Side-chain changes in a minibinder against chloramphenicol phosphotransferase

The starting design is a 72-residue minibinder that lays two helices against chloramphenicol phosphotransferase from Alphaproteobacteria. All structures and outcomes described here are computed, and none comes from experiment.

Target sequence: MNGQVIILNGVSSAGKTTLAKAIQKYATDIWLHIAMDTFVAMLPDGSEFDRDWFPITQVNHQGEELPRIGNGPSGEGLLTQMRQLVEQMSEAGFNVIVDEVAEKPVIDDYRNRLGPSCLVAKVDAPLPELERRERERGDRLPGLAREQSSRLHKGIEYDLELDTHTQTPDALARRVLAGIS

Starting binder: SKEKEERAGRQRKVLGKLEGYMAKVEQEIADEKARGSGPENRETVPTLESKLQSIADFYKYFSRELAATLAE

Predicted starting complex, target first:
Amino acid sequence: MNGQVIILNGVSSAGKTTLAKAIQKYATDIWLHIAMDTFVAMLPDGSEFDRDWFPITQVNHQGEELPRIGNGPSGEGLLTQMRQLVEQMSEAGFNVIVDEVAEKPVIDDYRNRLGPSCLVAKVDAPLPELERRERERGDRLPGLAREQSSRLHKGIEYDLELDTHTQTPDALARRVLAGIS
Amino acid sequence: SKEKEERAGRQRKVLGKLEGYMAKVEQEIADEKARGSGPENRETVPTLESKLQSIADFYKYFSRELAATLAE
């Protein structure tokens, strides 16, 4: 019997980790939390910036230079393995919450592989709030949230759309859990 | 404040990672210069030096951000 999968998709400052913890708190069953950052943390310190892994480049977006985190061949391979693990854990009966920063092709692949076991939620906030959170964190280049917001959600059809600025993590978690039958 | 100390801690971690990576790229430059001729598809010294400069610019940026955090 397959476990359920909740995909939380949004930019890095959208509040996905806080929401994942709230979902774990209110769920009646045990849910595992798989985060992209956990997989990146497996690398030796500093090697994540390597061209083959997760290089940071500058892109022009509507006349503005913004940083973008890219996926080199090894980085893409690592994320592919994370996503295959999610499927394997679901097949093994584990309930999983996944933190994603993914565009439409990756989201479509999740839906194709997981079928009815998958709920895809948009995790968002107004851009000024995302940028404020990014600055408060202090360990990210400014502009990552703006660059990601400009392209991440394009064309994705979500099961739920969640605004972490207007609702509490607890309220959002209850909405997510109600969406799982 | 606790938030200030936590932010400074995160900033110090990023600086440490950037220092380690700069050292790695510097070693790659030294190795490439020592080689003479090399396998196909390896990065050239000018490409590696450009990468090093980009990482050094990030280091300088985060150094200023840490200083600003500590001055609050």
């Amino acid at each position: 019997m397959n476990g359920q999968v909740i995909i939380l998709n949004g930019v890095s400052s959208a509040g996905k980790t806080t929401l994942a913890k709230a979902i774990q708190k209110y769920a009646t069953d045990i849910w595992l939390h798989i985060a992209m950052d956990t997989f990146v943390a497996m690398l030796p310190d500093g090697s994540e910036f390597d061209r083959d892994w997760f290089p940071i480049t500058q892109v022009n977006h509507q006349g503005e230079e913004l940083p973008r985190i890219g996926n080199g061949p090894s980085g893409e391979g690592l994320l592919t393995q994370m996503r295959q693990l999610v499927e394997q854990m679901s097949e093994a009966g584990f309930n999983v919450i996944v933190d994603e920063v993914a565009e439409k092709p990756v989201i479509d692949d999740y839906r194709n592989r997981l079928g009815p076991s998958c709920l895809v939620a948009k995790v968002d906030a107004p851009l000024p709030e995302l940028e404020r959170r990014e600055r408060e964190r202090g360990d990210r280049l400014p502009g990552l949230a703006r660059e990601q917001s400009s392209r991440l959600h394009k064309g994705i059809e979500y099961d739920l759309e969640l605004d972490t600025h207007t609702q509490t993590p607890d309220a959002l978690a209850r909405r997510v859990l109600a969406g799982i039958s | 404040s606790k938030e200030k100390e936590e932010r400074a801690g995160r900033q110090r971690k990023v600086l440490g990672k950037l220092e380690g990576y700069m050292a790695k790229v510097e070693q790659e430059i030294a190795d490439e210069k020592a080689r003479g001729s090399g396998p196909e598809n390896r990065e050239t010294v000018p490409t590696l030096e450009s990468k090093l400069q980009s990482i050094a610019d990030f280091y300088k940026y985060f150094s200023r951000e840490l200083a600003a955090t500590l001055a609050e």

Along the binder's first helix, R7, R10, Q11 and V14 follow the target segment from E136 to D139, while K17, L18, Y21 and K24 meet the target's acidic stretch from D45 to D50, which includes the aromatic F49. From the second helix, F58, Y61 and F62 gather around target L141. Each candidate is made from the best design so far, called the parent, and compared with it.

The first candidate combines Y21K and F58V. In the parent, Y21 rests on target G46, F49 and D50, and F58 on target I56 and L141. The modelled interaction gets weaker, and the candidate cannot be placed reliably on the target. Lost packing may be responsible, but the cost cannot be assigned to either change alone.

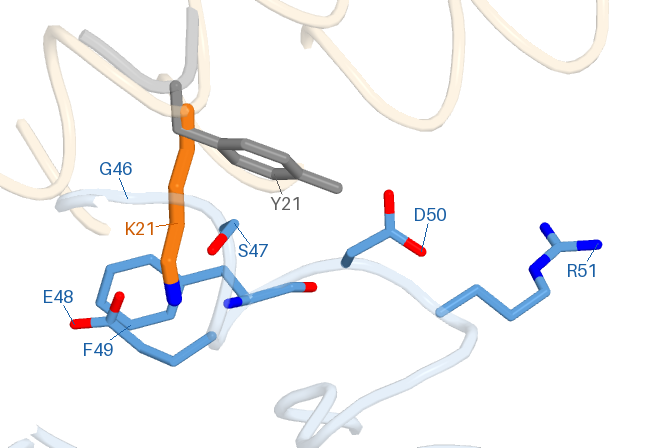
Y21K is laid onto the parent's pose near target G46, F49 and D50, with the old side chain gray, the new one orange and target residues blue. The close-ups each come from a single predicted structure, whose polar contacts are dashed; the text counts only contacts that most of the models share.

Y61F and F62M alter neighbouring rings, of which Y61 touches target L141 and P142, and F62 touches target D139, R140 and L141. This pair weakens the modelled interaction and leaves the binder's position uncertain. A flexible methionine may cover the loop less well than a flat ring, or the tyrosine hydroxyl may matter.

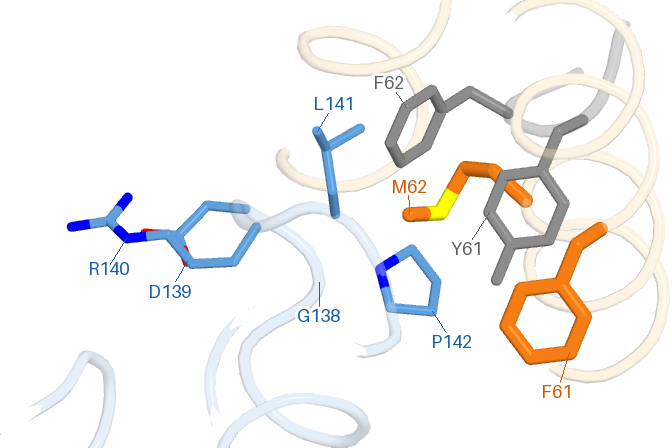
Y61F and F62M are shown beside the target loop from G138 to P142.

Q11R changes a residue lying against target G138, and F58W enlarges the ring on target I56 and L141. The modelled interaction is about as strong as before, so the parent stays. R11 still touches G138. W58 keeps the old partners, reaches target F49 and I69, and hydrogen bonds to the backbone of target F54, while binder R7 loses its packing on target R137. The wider reach at position 58 brings no evident net benefit.

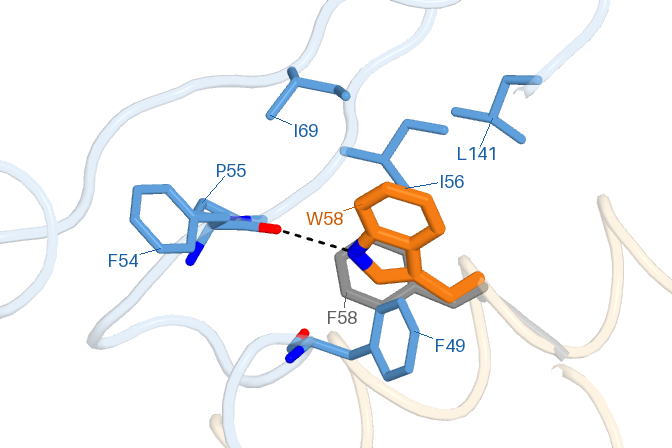
F58W is shown among target F49, F54, I56, I69 and L141, with the parent laid onto the new pose.

Y21N and F62N put small amides in place of the rings that meet the target around F49 and L141, respectively. The result is a weaker modelled interaction with no dependable arrangement of the complex. Asparagine probably offers too little nonpolar surface at one or both sites.

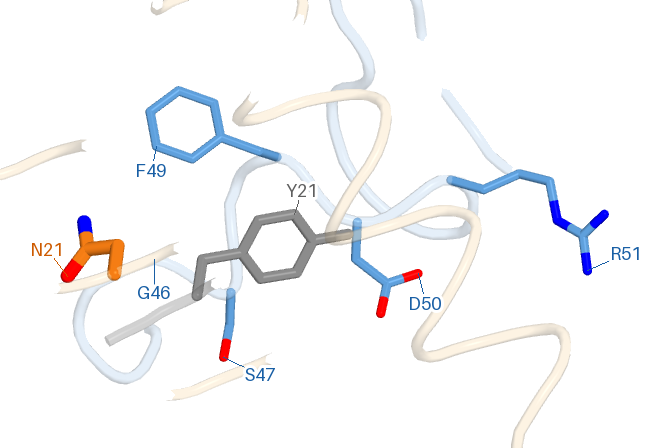
Y21N is shown near target G46, F49 and D50.

The next candidate carries R10Q and F62K. Binder R10 hydrogen bonds to the backbone of target R137 and lies against R137 and D139, while F62 covers target D139 to L141. Predicted binding weakens, and the new contacts cannot be read with confidence. Glutamine may fall short of the backbone, and lysine may be a poor substitute for a ring beside target R140 and L141.

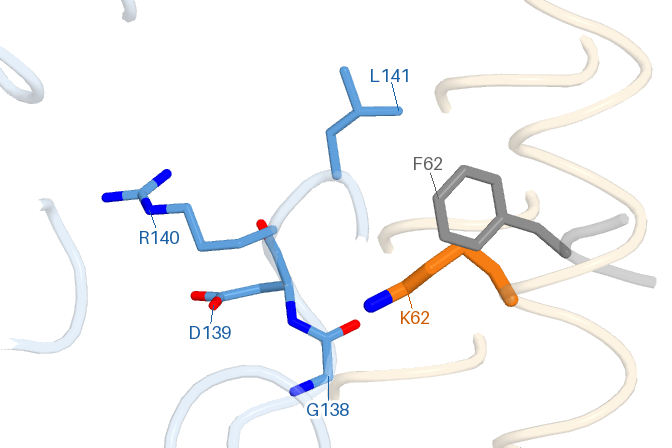
F62K is shown with target D139, R140 and L141.

K17V replaces a lysine that touches target D45 and forms a salt bridge with target E48, and Y61F takes the hydroxyl from the ring on target L141 and P142. Together they weaken the modelled interaction, and no trustworthy pose emerges. Losing a positive charge beside acidic residues is a plausible cost, although Y61F has now appeared in two unfavourable pairs.

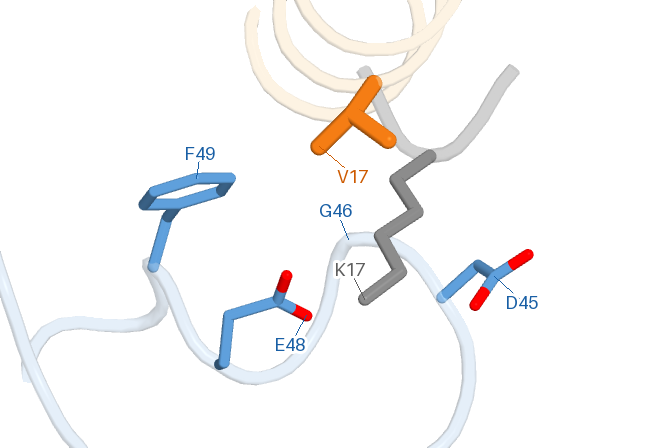
K17V is shown near target D45, G46, E48 and F49.

L18A shortens a side chain resting on target F49, and I55Y enlarges one with no steady target contact. The modelled interaction comes out weaker, with the placement unresolved. Alanine may leave F49 less covered, or tyrosine may crowd its surroundings. The starting design remains the parent.

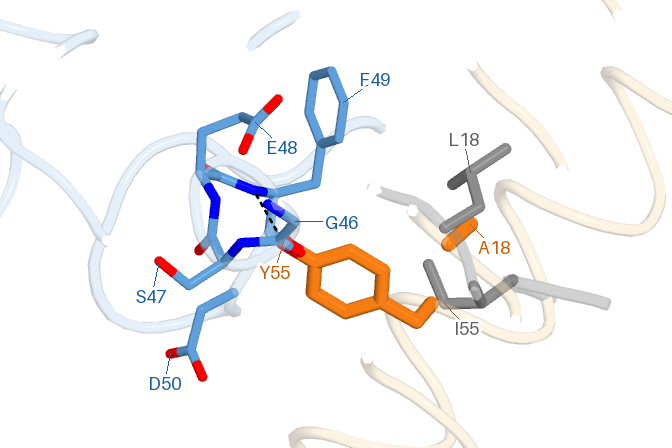
L18A and I55Y are shown beside target G46 to D50.

R7Y is paired with D57I. Binder R7 forms a salt bridge with target E136 and lies along R137 and G138, whereas D57 has no lasting partner on the target. The modelled interaction gets much stronger, and this candidate becomes the parent. Y7 rests on E136, and I57 settles against target I56, T57 and Q58. The binder also shifts, so that its T47 hydrogen bonds to target R51, its S50 touches R51, and its Y21 reaches target D45. Binder R10 gives up its backbone hydrogen bond and its contact with target D139, and K17 draws away from D45. A branched nonpolar side chain plausibly suits the target strand better than a carboxylate, though the paired changes and the shift prevent a clean attribution.

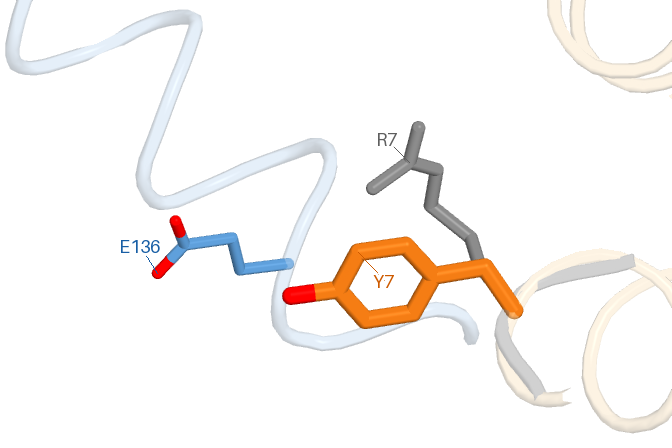
R7Y is shown beside target E136, with the earlier binder laid onto the new pose.

R10Y and K17Q change residues that now only graze target E136 and D45, respectively. The modelled interaction becomes much weaker, and the binder has no reliable placement. Such faint contacts do not explain so large a loss. Both changes remove positive charge near acidic target residues, so longer-range attraction may be involved.

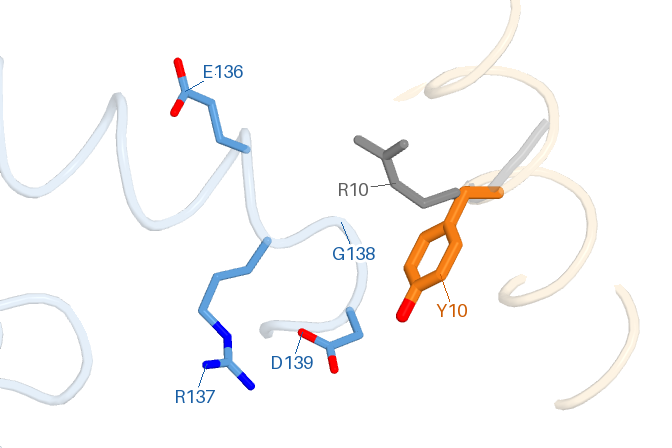
R10Y is laid onto the parent's pose beside target E136 to D139.

K17L and Y61R come next. K17 brushes target D45, while Y61, in the shifted pose, lies against target Q58, L66, P67 and P142 and hydrogen bonds to Q58 and the backbone of target E65. A large weakening of the modelled interaction follows, with no convincing pose. Arginine may fit poorly where the ring meets leucine and prolines, and the lost charge at position 17 may add to the cost.

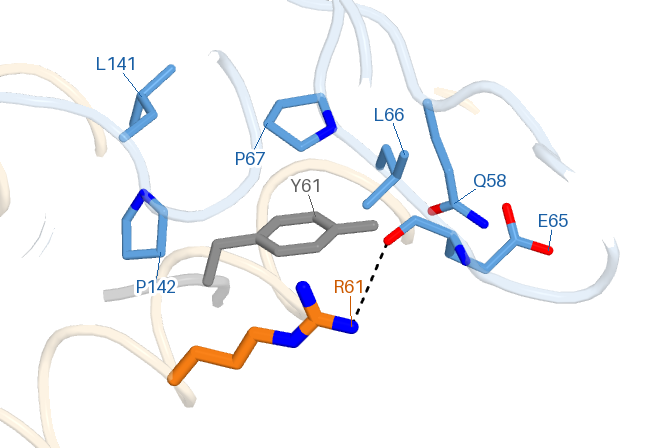
Y61R is shown among target Q58, E65, L66, P67 and P142.

Y7R restores arginine where tyrosine touches target E136, and T47H replaces the threonine that touches and hydrogen bonds to target R51. The modelled interaction strengthens, and both changes are carried forward. R7 only skims target R135 and E136, but H47 packs against and hydrogen bonds to both target D50 and R51. Binder R10 also regains its bond to the backbone of target R137. Histidine can both donate and accept hydrogen bonds, which may suit these oppositely charged neighbours. Since the earlier gain survives without Y7, D57I is its likelier source.

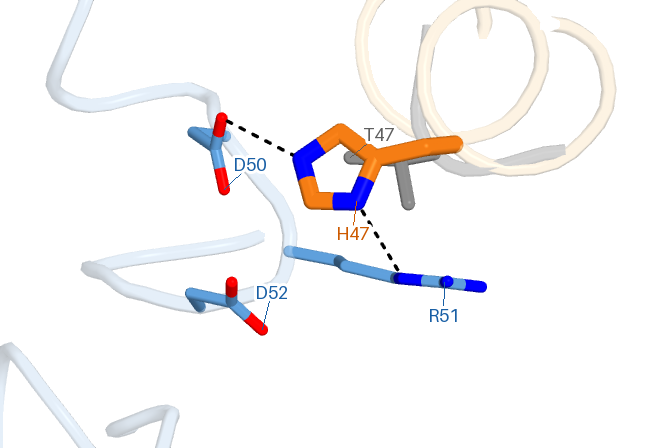
T47H is shown with target D50, R51 and D52.

P46E replaces a proline at the edge of target R51, and F58G removes the ring lying on target F49, I56 and L141. The modelled interaction gets stronger, making this the new parent. E46 and G58 make only glancing contacts. Binder R7, R10 and Q11 now pack against target E136, R137 and G138, respectively, while binder S54 loses its packing on target I56 and F62 leaves G138. The contacts do not readily explain the gain. Glutamate may be drawn toward R51, or removing the proline or the ring may let the helices settle differently.

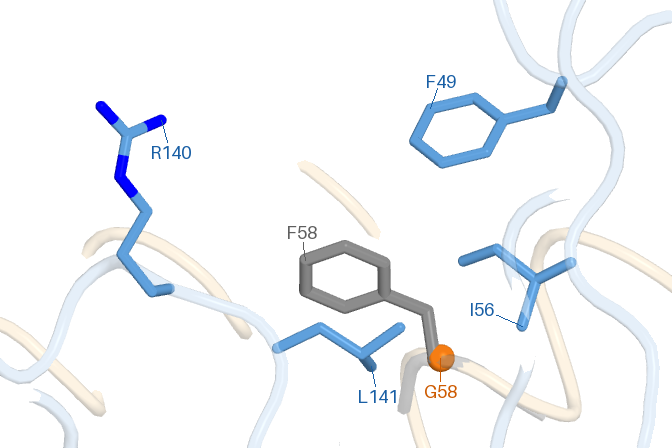
F58G is shown near target F49, I56, R140 and L141.

R10Y is now combined with K51N. Binder R10 touches target R137 and hydrogen bonds to the backbones of E136 and R137, and binder K51 lies on target F49 and D50. Here the modelled interaction is far weaker. Y10 rests on target G138 without those bonds, while N51 touches and hydrogen bonds to target D50 and the R51 backbone. Binder K17 gains a salt bridge to target D45 and L18 meets target G46, but Y21 leaves D45 and F49, and H47 loses its bond to D50. The new polar contacts apparently cannot replace what is lost. Both candidates containing R10Y fare badly, which suggests a role for the arginine without isolating it.

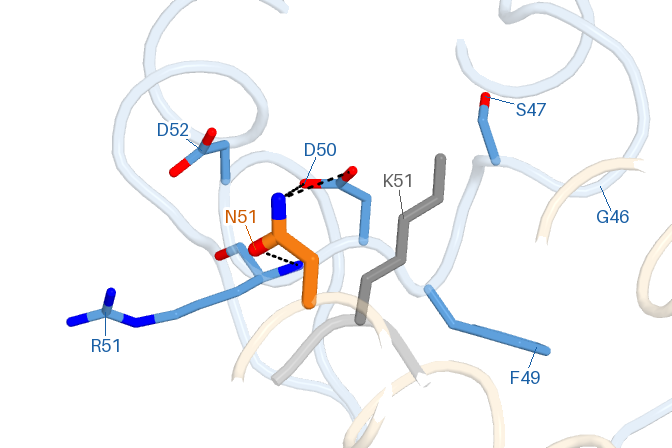
K51N is shown beside target F49, D50 and R51.

Y61Q and R64K alter the far end of the second helix. Y61 touches target Q58, L66 and P67 and bonds to the backbone of target E65, a residue that binder R64 scarcely reaches. The modelled interaction holds roughly steady, and the parent is kept. Q61 lies against target P67, L141 and P142 and hydrogen bonds to the P142 backbone. K64 has no steady partner, and binder K60 loses its hydrogen bond to Q58 and its salt bridge to target E65. Glutamine's new contacts may offset these losses.

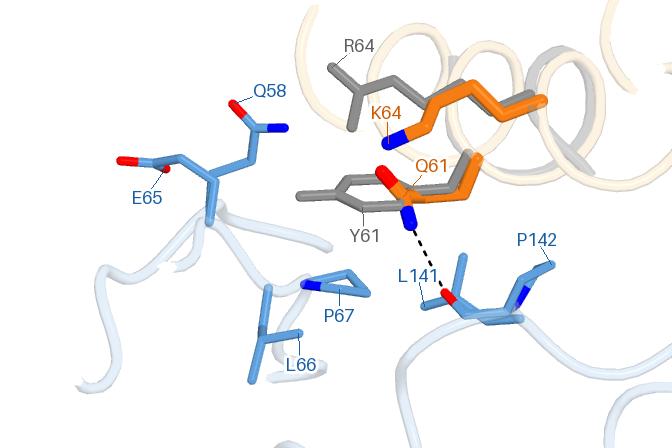
Y61Q and R64K are shown with target Q58, E65, P67, L141 and P142.

Another candidate joins S50K to Y61Q, changing a serine that lightly touches target R51 and the same tyrosine on target Q58, L66 and P67. The modelled interaction weakens sharply. Binder K50 presses against R51, bringing positive charges together, and Q61 touches only target L141. Binder K17 and L18 gain contacts with target D45 and G46, but Y21 trades D45 and F49 for target S47, and R10 loses its packing on target R137. Because Y61Q is tolerated alongside R64K, repulsion from K50 is the likelier cause.

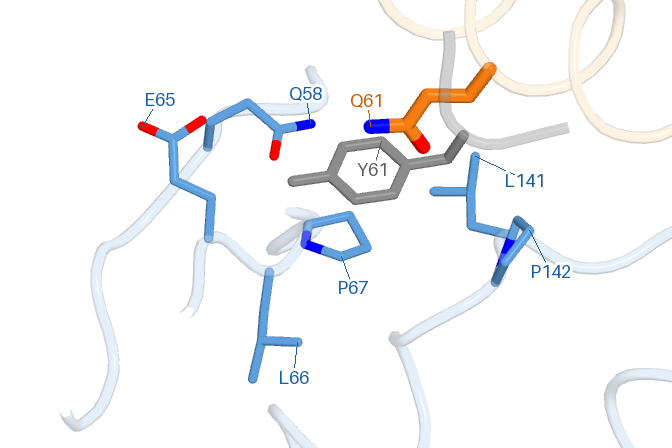
Y61Q is shown among target Q58, L66, P67, L141 and P142.

H47R changes the histidine bonded to target D50 and R51, and E65A shortens the binder glutamate lying on target R135 and P142. There is little difference in the modelled interaction, so neither change is kept. R47 forms a salt bridge with target D52 but sits close to the positive R51, and these effects may cancel. A65 keeps only the contact with P142. Binder R7 gains a hydrogen bond to the R135 backbone, while R10 loses its packing on target R137.

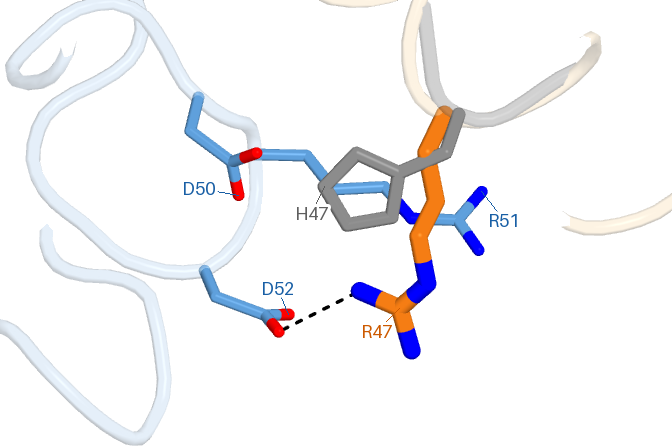
H47R is shown beside target D50, R51 and D52.

The best design overall carries P46E, T47H, D57I and F58G, with arginine restored at position 7. Its modelled interaction is much stronger than that of the starting design, and its interface is predicted with confidence.

Final binder: SKEKEERAGRQRKVLGKLEGYMAKVEQEIADEKARGSGPENRETVEHLESKLQSIAIGYKYFSRELAATLAE

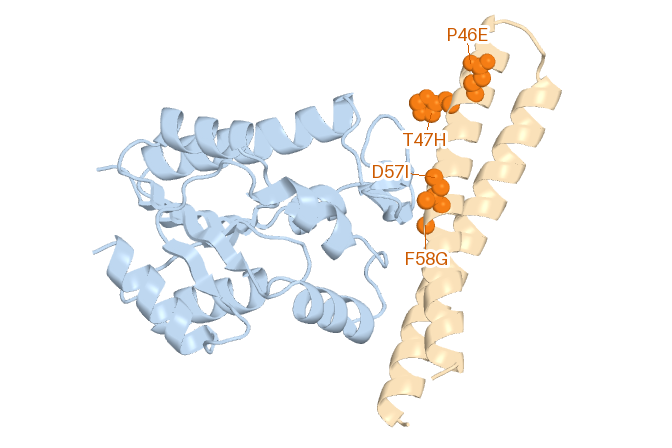
The final complex is shown with the target pale blue, the binder pale orange and the side chains that differ from the start as orange spheres.

The predictions favor a binder that joins nonpolar packing with well-placed hydrogen bonds. Binder L18, Y21, K51 and I55 surround target F49, I57 lies on the target strand at I56 and T57, and F62 covers the target loop from D139 to P142. This argues for aromatic rings at binder positions 21 and 62 and aliphatic side chains at 18, 55 and 57. For polar contacts, the favored design has arginine at 10 to reach the backbone of target E136 and R137, histidine at 47 for target D50 and R51, serine at 54 for the backbone of target F49 and I56, and lysine at 60 for target Q58 and E65. Tyrosine suits position 61, although glutamine is tolerated in one pairing, and position 58 needs no large side chain in the final setting.

Since every change is tested with a partner, these preferences remain inferences. Within that limit, the predictions weigh against replacing the rings at binder positions 21 and 62 with polar or flexible side chains, removing positive charge at 10 and 17, putting arginine at 61, or placing lysine at 50 next to target R51.